The target is a periplasmic heavy metal sensor from Hymenobacter.

Target sequence: MKKLLAAACLLAGLTGAASANGPGDEPKSYPKSVAVHATALTQALARRIHFNEGQYVQIKKLHLNYLEQRRQLEFELNLANAPAAERDEQLAASQRQYEQALTNMFDPGQRLAYQQLRASFTAHRL

Starting binder sequence: SNISLDEVVKKLMDLKDAVFAKSTKKNLKKDEKAVEELDEIDVDLFWIEVSEELSDKERQKLLKKALKKVEKVKAYYEKNIAN

Here is the predicted structure of the unmutated complex.
Amino acid sequence: MKKLLAAACLLAGLTGAASANGPGDEPKSYPKSVAVHATALTQALARRIHFNEGQYVQIKKLHLNYLEQRRQLEFELNLANAPAAERDEQLAASQRQYEQALTNMFDPGQRLAYQQLRASFTAHRL
Amino acid sequence: SNISLDEVVKKLMDLKDAVFAKSTKKNLKKDEKAVEELDEIDVDLFWIEVSEELSDKERQKLLKKALKKVEKVKAYYEKNIAN
């Protein structure tokens, strides 16, 4: 029964490289699964929304950062034994910020296409 | 018999939740690798979900392969990290 939703890998921490002490391209230590997932999600959206090249690059960076921040947040909350309601709230806030950042890049036609596509995805699978 | 995407996703997520639930500070880094393997399978499931051009036969073949991978990770994890 918990299903939760998802909530809040903070996109505000996106630009904070997770390894700030080791500067370099960020995030520098993406797990392979995050990198592959970000590429897959971006390509799936691009097939249906038709991004220009500048949007594609920005959206892929957004997905890389969001998916890594979500992964880190999940591990941190489990290590802290956070109550389920707190975990759900934090994951939902992060997802809302991600979706806001994503849709702010869209024109109205792209936003409509995204809303139709979102019905086919579950947010927590990101 | 046919398997549904939702069934495979549920099995994957239940296993991932089990890894998180048994994760302690002591073995967390070892568990990160198991979660990474599950996340790679989840990417395969994501592609199956969004690929509308796949035939029903090809979709079933990919779902059976993904399910087999999930069961293999489950067996390995239960033997090596213990549930």

All structures and binding outcomes described here are computed predictions, and none comes from an assay.

## Variant 1: positions 43 and 49

With the starting design as the reference, what does V43L + E49M do on the binder's second helix? The variant ranks lower. In the reference, V43 rests against the target's V36 and H37, and E49 forms a salt bridge with the target's R125. Leucine needs more room than valine, and methionine has no charge to pair with arginine. Either could matter, but the variant has no reliable modelled pose to help tell them apart.

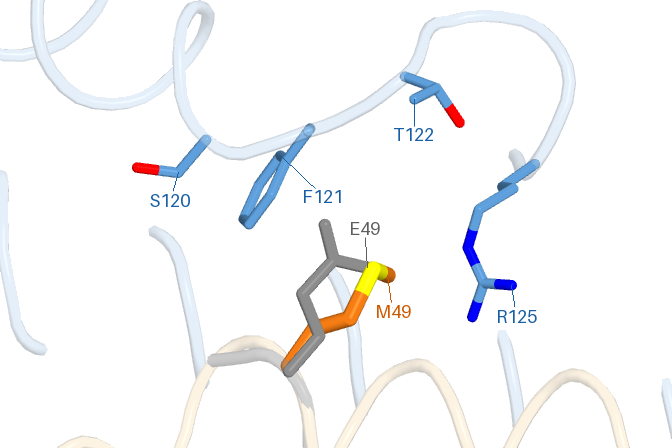
E49M laid onto the reference pose, with the old side chain in gray, the new one in orange and target residues S120, F121, T122 and R125 in blue. The close-ups each come from a single predicted structure, whose polar contacts are dashed; the text counts only contacts that most of the models share.

## Variant 2: positions 13 and 50

How does M13D + V50A fare, with a substitution on each helix? It ranks worse than the reference. The binder's M13 only grazes target R125, while V50 sits against target A44 and F121 and makes a backbone hydrogen bond to R48. Alanine would fill less of that nonpolar patch, and aspartate is a poor helix former. Both explanations are tentative, since the new pose is uncertain.

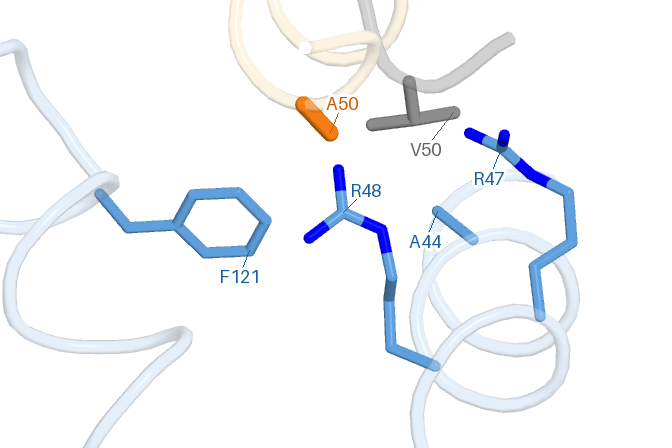
V50A with target residues A44, R47, R48 and F121.

## Variant 3: positions 9 and 53

What happens when V9W + E53Y introduces two aromatic rings? The pair is expected to reduce affinity. V9, on the binder's first helix, touches target R125, and the loop residue E53 forms a salt bridge with target R47. Tryptophan may be too bulky, and tyrosine cannot keep the charge pairing, but no dependable structure shows where either ring goes.

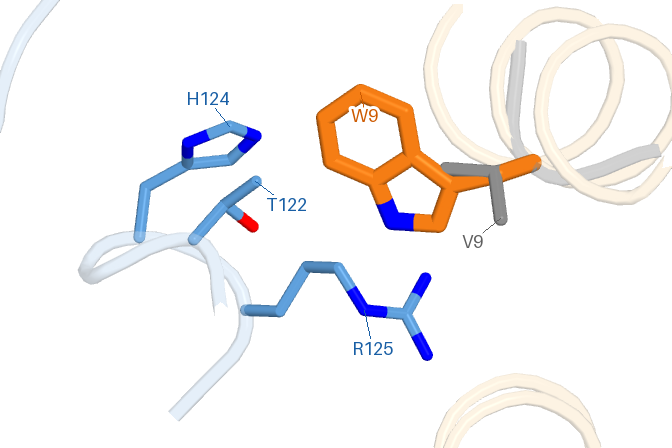
V9W laid onto the reference pose, beside target T122, H124 and R125.

## Variant 4: positions 43 and 52

Do substitutions as conservative as V43L + E52D make a difference? They do, and the variant ranks lower, with no trustworthy pose. The binder's loop residue E52 lies along target R48 in a salt bridge that the shorter aspartate might struggle to reach. V43L has now appeared in two lower-ranking variants, hinting that leucine fits poorly against target V36 and H37, though neither variant isolates it.

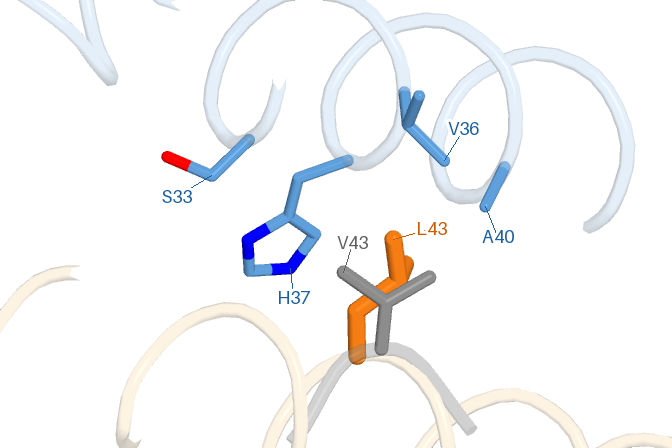
V43L with target residues S33, V36, H37 and A40.

## Variant 5: position 36

What about E36Y alone, on the second helix? This variant ranks worse, so the starting design remains the reference. The binder's E36 lies against target P31. Aromatic rings often stack well on proline, yet the tyrosine variant cannot be placed on the target with confidence. The site may prefer the charge or slimmer shape of glutamate.

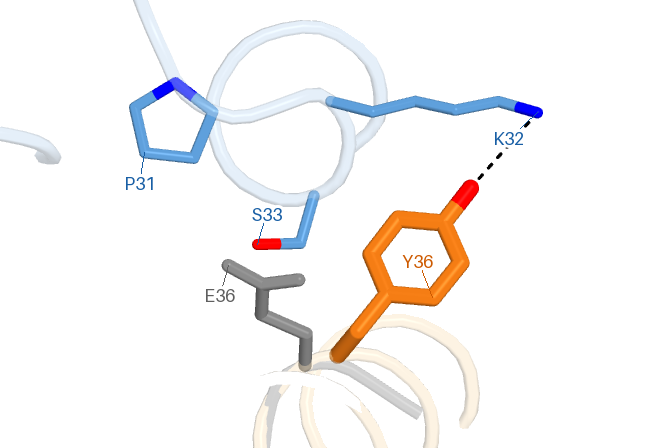
E36Y near target residues P31, K32 and S33.

## Variant 6: positions 6 and 31

What follows when D6K + D31V replaces an aspartate on each helix? The variant ranks far higher and becomes the reference, carrying both substitutions forward. Neither aspartate had a lasting contact with the target. K6 has none either, and V31 only brushes target F75. Elsewhere, binder D39 comes close to the like charge of target E74, and binder V50 loses its backbone hydrogen bond to target R48.

These contacts do not explain the gain. Removing two negative charges, or steadying the helices, may contribute, but neither substitution can be credited alone.

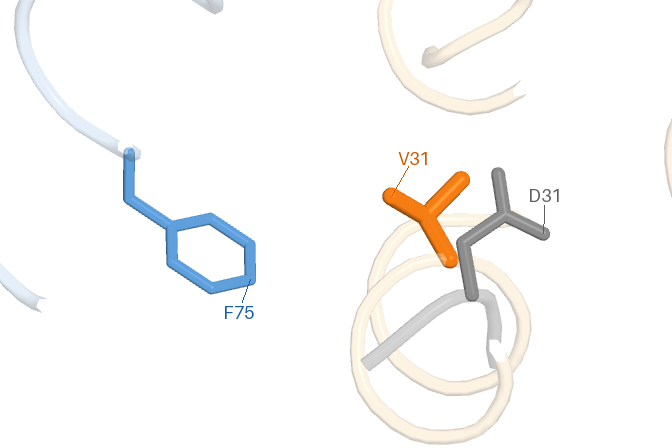
D31V beside target residue F75.

## Variant 7: positions 35 and 43

Can two valines on the second helix be exchanged, as in V35W + V43N? The exchange is expected to reduce affinity greatly. V35 leans on target F75, and V43 on target V36 and H37. Tryptophan could crowd the first site, while asparagine brings a polar amide to the second, where it may lack hydrogen-bond partners. The modelled pose is too uncertain to confirm either idea.

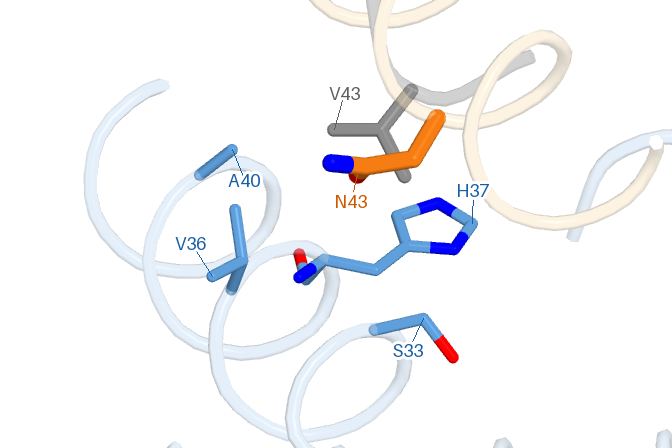
V43N with target residues S33, V36, H37 and A40.

## Variant 8: position 40

How does E40L, from an acid to a hydrocarbon on the second helix, compare? It ranks far better and is kept in the new reference. E40 touched target S33, whereas L40 lies against both K32 and S33. A nearby lysine might seem to call for glutamate, but E40 made no salt bridge with it. Lysine also has a long nonpolar stem, and leucine probably covers this surface better without the cost of stripping water from a charge.

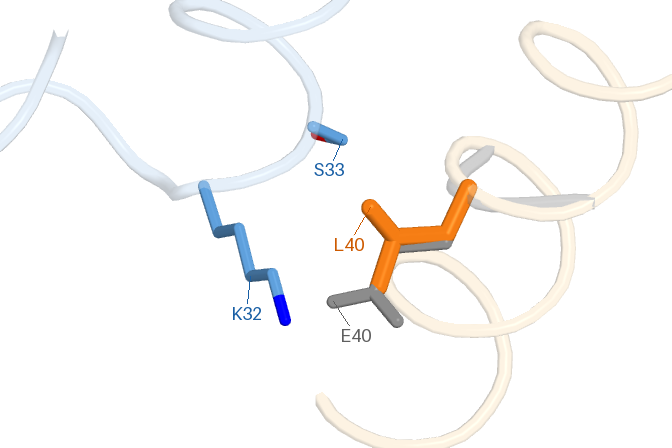
E40L with target K32 and S33, the old binder laid onto the new pose.

## Variant 9: positions 36 and 39

What if E36I + D39H removes two more acids from that helix? The variant ranks far lower. In the current reference, binder E36 hydrogen-bonds to the backbone of target K32 and S33 and to the S33 side chain. Isoleucine still touches S33 but cannot make those bonds.

Binder H39 replaces a like-charge approach to target E74 with a hydrogen bond, and also meets target H37. The pose shifts, however: binder E32 gains a salt bridge with target R71, while binder L40 leaves target K32 and S33 for H37. The lost bonds and displaced leucine plausibly outweigh the additions.

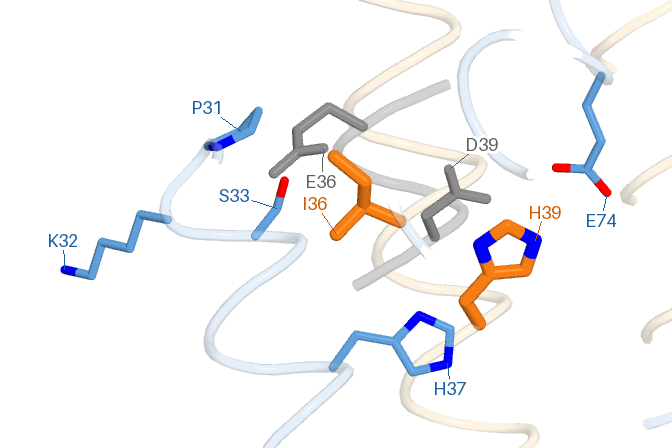
E36I + D39H with target residues P31, K32, S33, H37 and E74.

## Variant 10: positions 13 and 43

Where does M13I + V43D land? It ranks far worse than the reference. Binder position 13 gives up only a glancing contact with target R125, and D43 still lies against target V36 and H37, as valine did. Similar contacts can hide different chemistry: a carboxylate pressed against a nonpolar side chain loses water with little in return. That is the likelier cause, although M13I may share the blame.

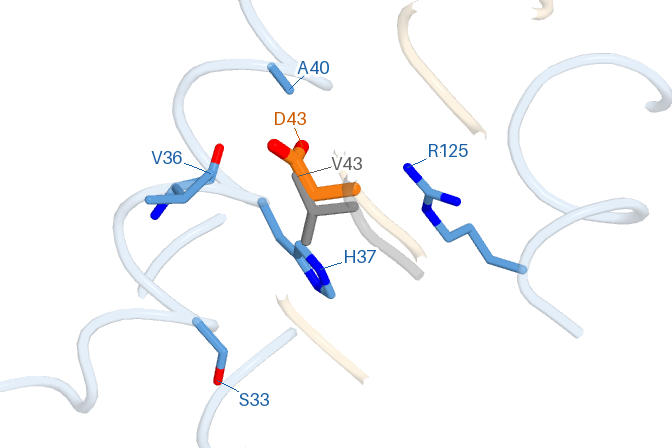
V43D with target residues including S33, V36, H37 and A40.

## Variant 11: positions 39 and 45

What does D39T + L45H do on the second helix? It is expected to reduce affinity sharply. T39 removes the negative charge near target E74 and touches target S33, while H45 loses leucine's faint contact with target H124. The binder shifts, and its E49 no longer rests against H124. Relieving an apparent repulsion is not enough here, and this pair alone cannot show which substitution does the harm.

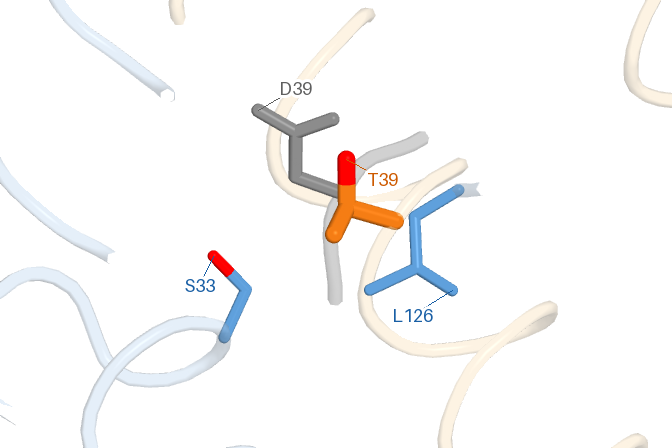
D39T with target residues S33 and L126.

## Variant 12: position 46

What comes of F46S, which trades a ring for a small polar side chain? The variant ranks lower. From the second helix, F46 spans target A40, L41, A44, F121 and H124, whereas serine reaches only target L126. The pose moves, separating binder V50 from target F121 and breaking the bonds from binder D42 and E52 to target H124 and R48, respectively. The ring appears to anchor the binder in a hydrophobic patch and hold its neighbours in position.

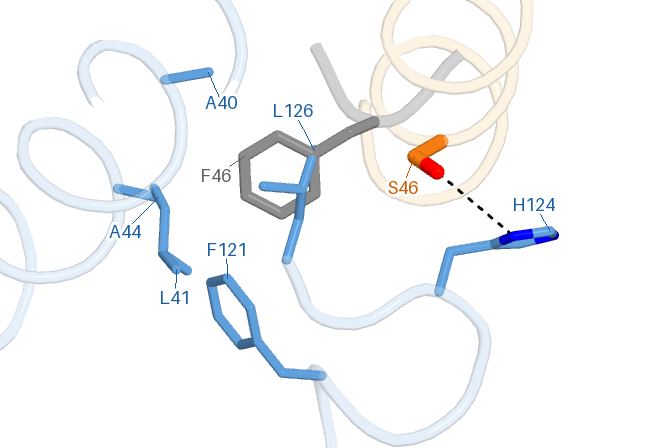
F46S with target residues A40, L41, A44, F121, H124 and L126.

## Variant 13: position 45

How does L45H behave by itself? It ranks worse. L45 only skims target H124, and H45 is just as lightly in touch with target R125. However, binder D42 and F46 both lose their contacts with H124, so leucine may support the interface indirectly. The drop is smaller than with D39T + L45H, suggesting that D39T added a cost of its own.

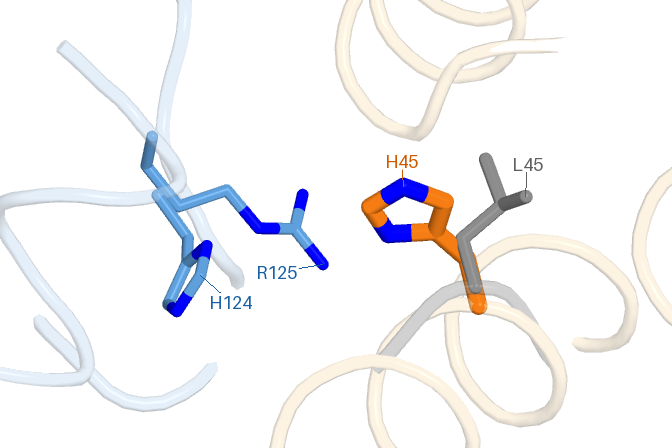
L45H beside target residues H124 and R125.

## Variant 14: positions 28 and 39

Does L28R + D39I, adding one charge and removing another, change the ranking? Yes, the variant ranks lower. L28, early in the second helix, touches target F75 and L79, and arginine keeps only L79. I39 meets target S33, while binder E36 loses its bonds to the target backbone and binder L40 loses target K32. Either the weaker cover of F75 or the disturbance around S33 could be responsible.

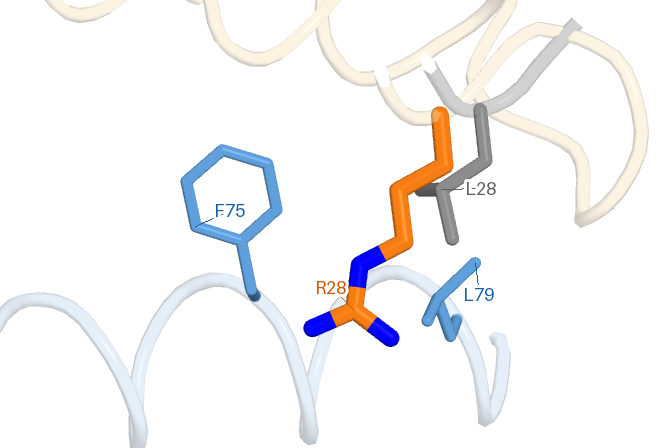
L28R with target residues F75 and L79.

## Variant 15: positions 43 and 45

What is the effect of V43T + L45H? The combination ranks far worse. Threonine resembles valine in shape, yet in the shifted pose it loses target V36 and merely grazes S33, H37 and A40. H45 makes no lasting contact, and binder D42 and F46 again lose target H124. Because L45H alone costs less, the hydroxyl at position 43 probably adds to the penalty.

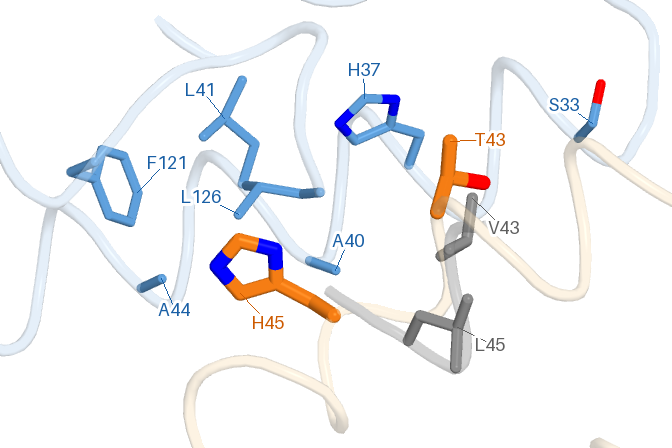
V43T + L45H with target residues including S33, H37, A40 and F121.

## Variant 16: positions 23 and 47

How about S23L + W47K, in the connecting loop and the second helix? This pair is expected to enhance affinity, and both substitutions join the reference. S23 scarcely reached target L79, but L23 nestles against F75, N78 and L79. Nearby, binder V31 settles onto F75, while binder L28 loses L79. K47 touches target A40 just as tryptophan did. Fuller nonpolar contact from the loop is an attractive explanation, though the two substitutions are not tested separately.

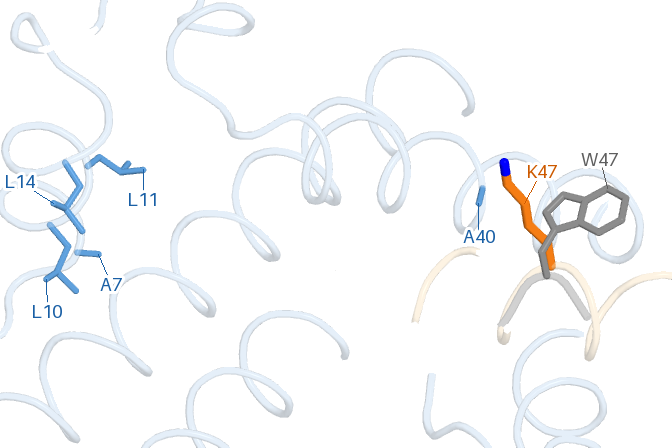
W47K with target residues A7, L10, L11, L14 and A40.

## Variant 17: positions 36 and 46

What does the second helix make of E36K + F46P? The variant ranks far lower. K36 still touches target S33 but loses glutamate's hydrogen bonds to K32 and S33. P46 retains only target F121 from the broad patch that phenylalanine covered. Proline also lacks the backbone NH that a helix relies on, so distortion may compound the lost contacts.

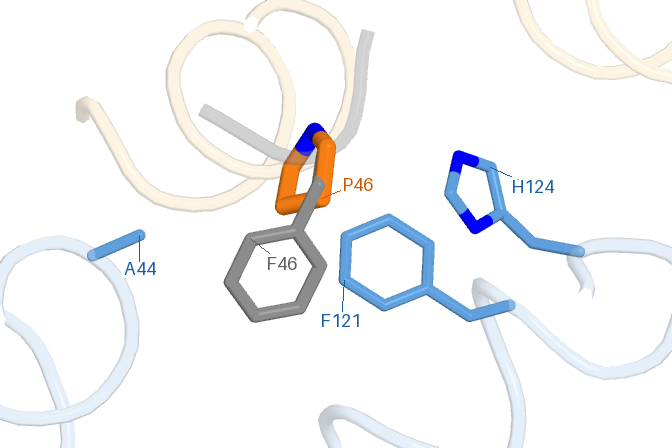
F46P with target A44, F121 and H124, the old binder laid onto the new pose.

## Variant 18: position 35

What happens when V35K puts a positive charge on the second helix? The variant ranks about the same, and the reference keeps valine. Lysine preserves the contact with target F75 and adds a salt bridge to target E74, but binder L23 loses its hold on F75. These changes may cancel, or the bridge may be worth little where water competes for both charges.

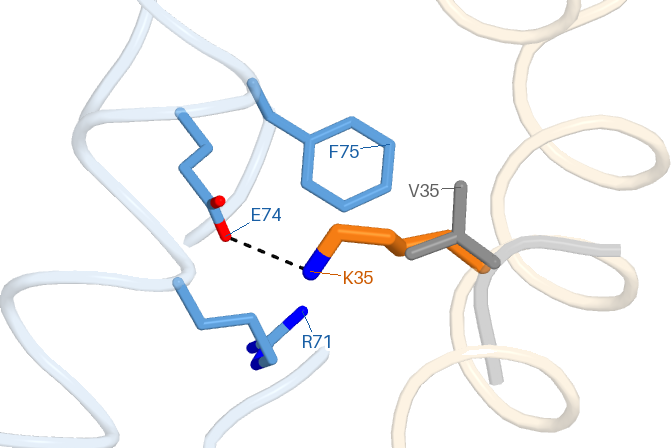
V35K with target residues R71, E74 and F75.

## Variant 19: positions 24 and 49

What do two leucines, T24L + E49L, bring? Predicted affinity is essentially unchanged, and neither is carried forward. In the binder's loop, either residue at position 24 only brushes target L79. Binder E49 lies against target F121 and A123 and hydrogen-bonds to H124 and the backbone from T122 to H124, whereas L49 just grazes target S120. The contacts do not explain why losing this network costs so little. It may contribute less than it seems to, or T24L may compensate.

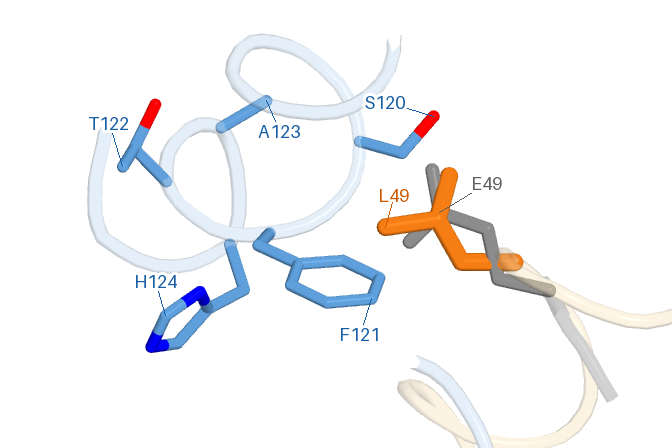
E49L with target residues S120, F121, T122, A123 and H124.

## What the predictions favor

The best design overall is variant 16, which carries D6K + S23L + D31V + E40L + W47K. It ranks far higher than the start, and its interface is predicted with confidence.

Final binder sequence: SNISLKEVVKKLMDLKDAVFAKLTKKNLKKVEKAVEELDLIDVDLFKIEVSEELSDKERQKLLKKALKKVEKVKAYYEKNIAN

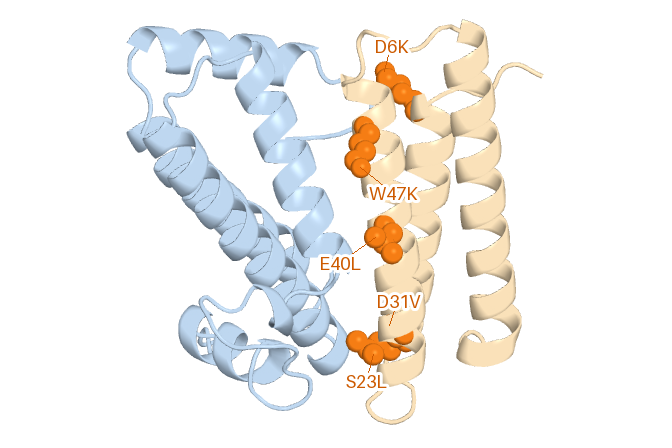
The final complex, with the target in pale blue, the binder in pale orange and the side chains that differ from the start as orange spheres.

The predictions favor a largely nonpolar face along the binder's second helix. At its centre, an aromatic F46 covers target A40, L41, A44 and F121, with binder V50 alongside. Binder position 43 appears to need something compact and nonpolar against target V36 and H37: variants with leucine, asparagine, aspartate or threonine all rank lower, though each has a second substitution. Leucine at position 40, against target K32 and S33, gives the clearest gain from a single change, and leucine is preferred to histidine at position 45 despite little direct contact.

The target's patch around F75, N78 and L79 also seems to suit hydrophobic partners, supplied by binder F20, L23, L28, V31 and V35, although position 35 tolerates lysine. Among polar contacts, binder E36 has the best support, since it bonds to target K32 and S33 and every variant replacing it ranks lower. The bonds from binder E49 look more dispensable, and an added salt bridge to target E74 brings no net gain.

The predictions argue against shrinking binder F46, placing polar groups at position 43, or removing acids indiscriminately. Replacing the binder's D6 and D31 together is strongly favored, yet every variant that replaces D39, always alongside another substitution, ranks lower. A substitution is best judged by its effect on the whole modelled interface, including the contacts its neighbours gain or lose.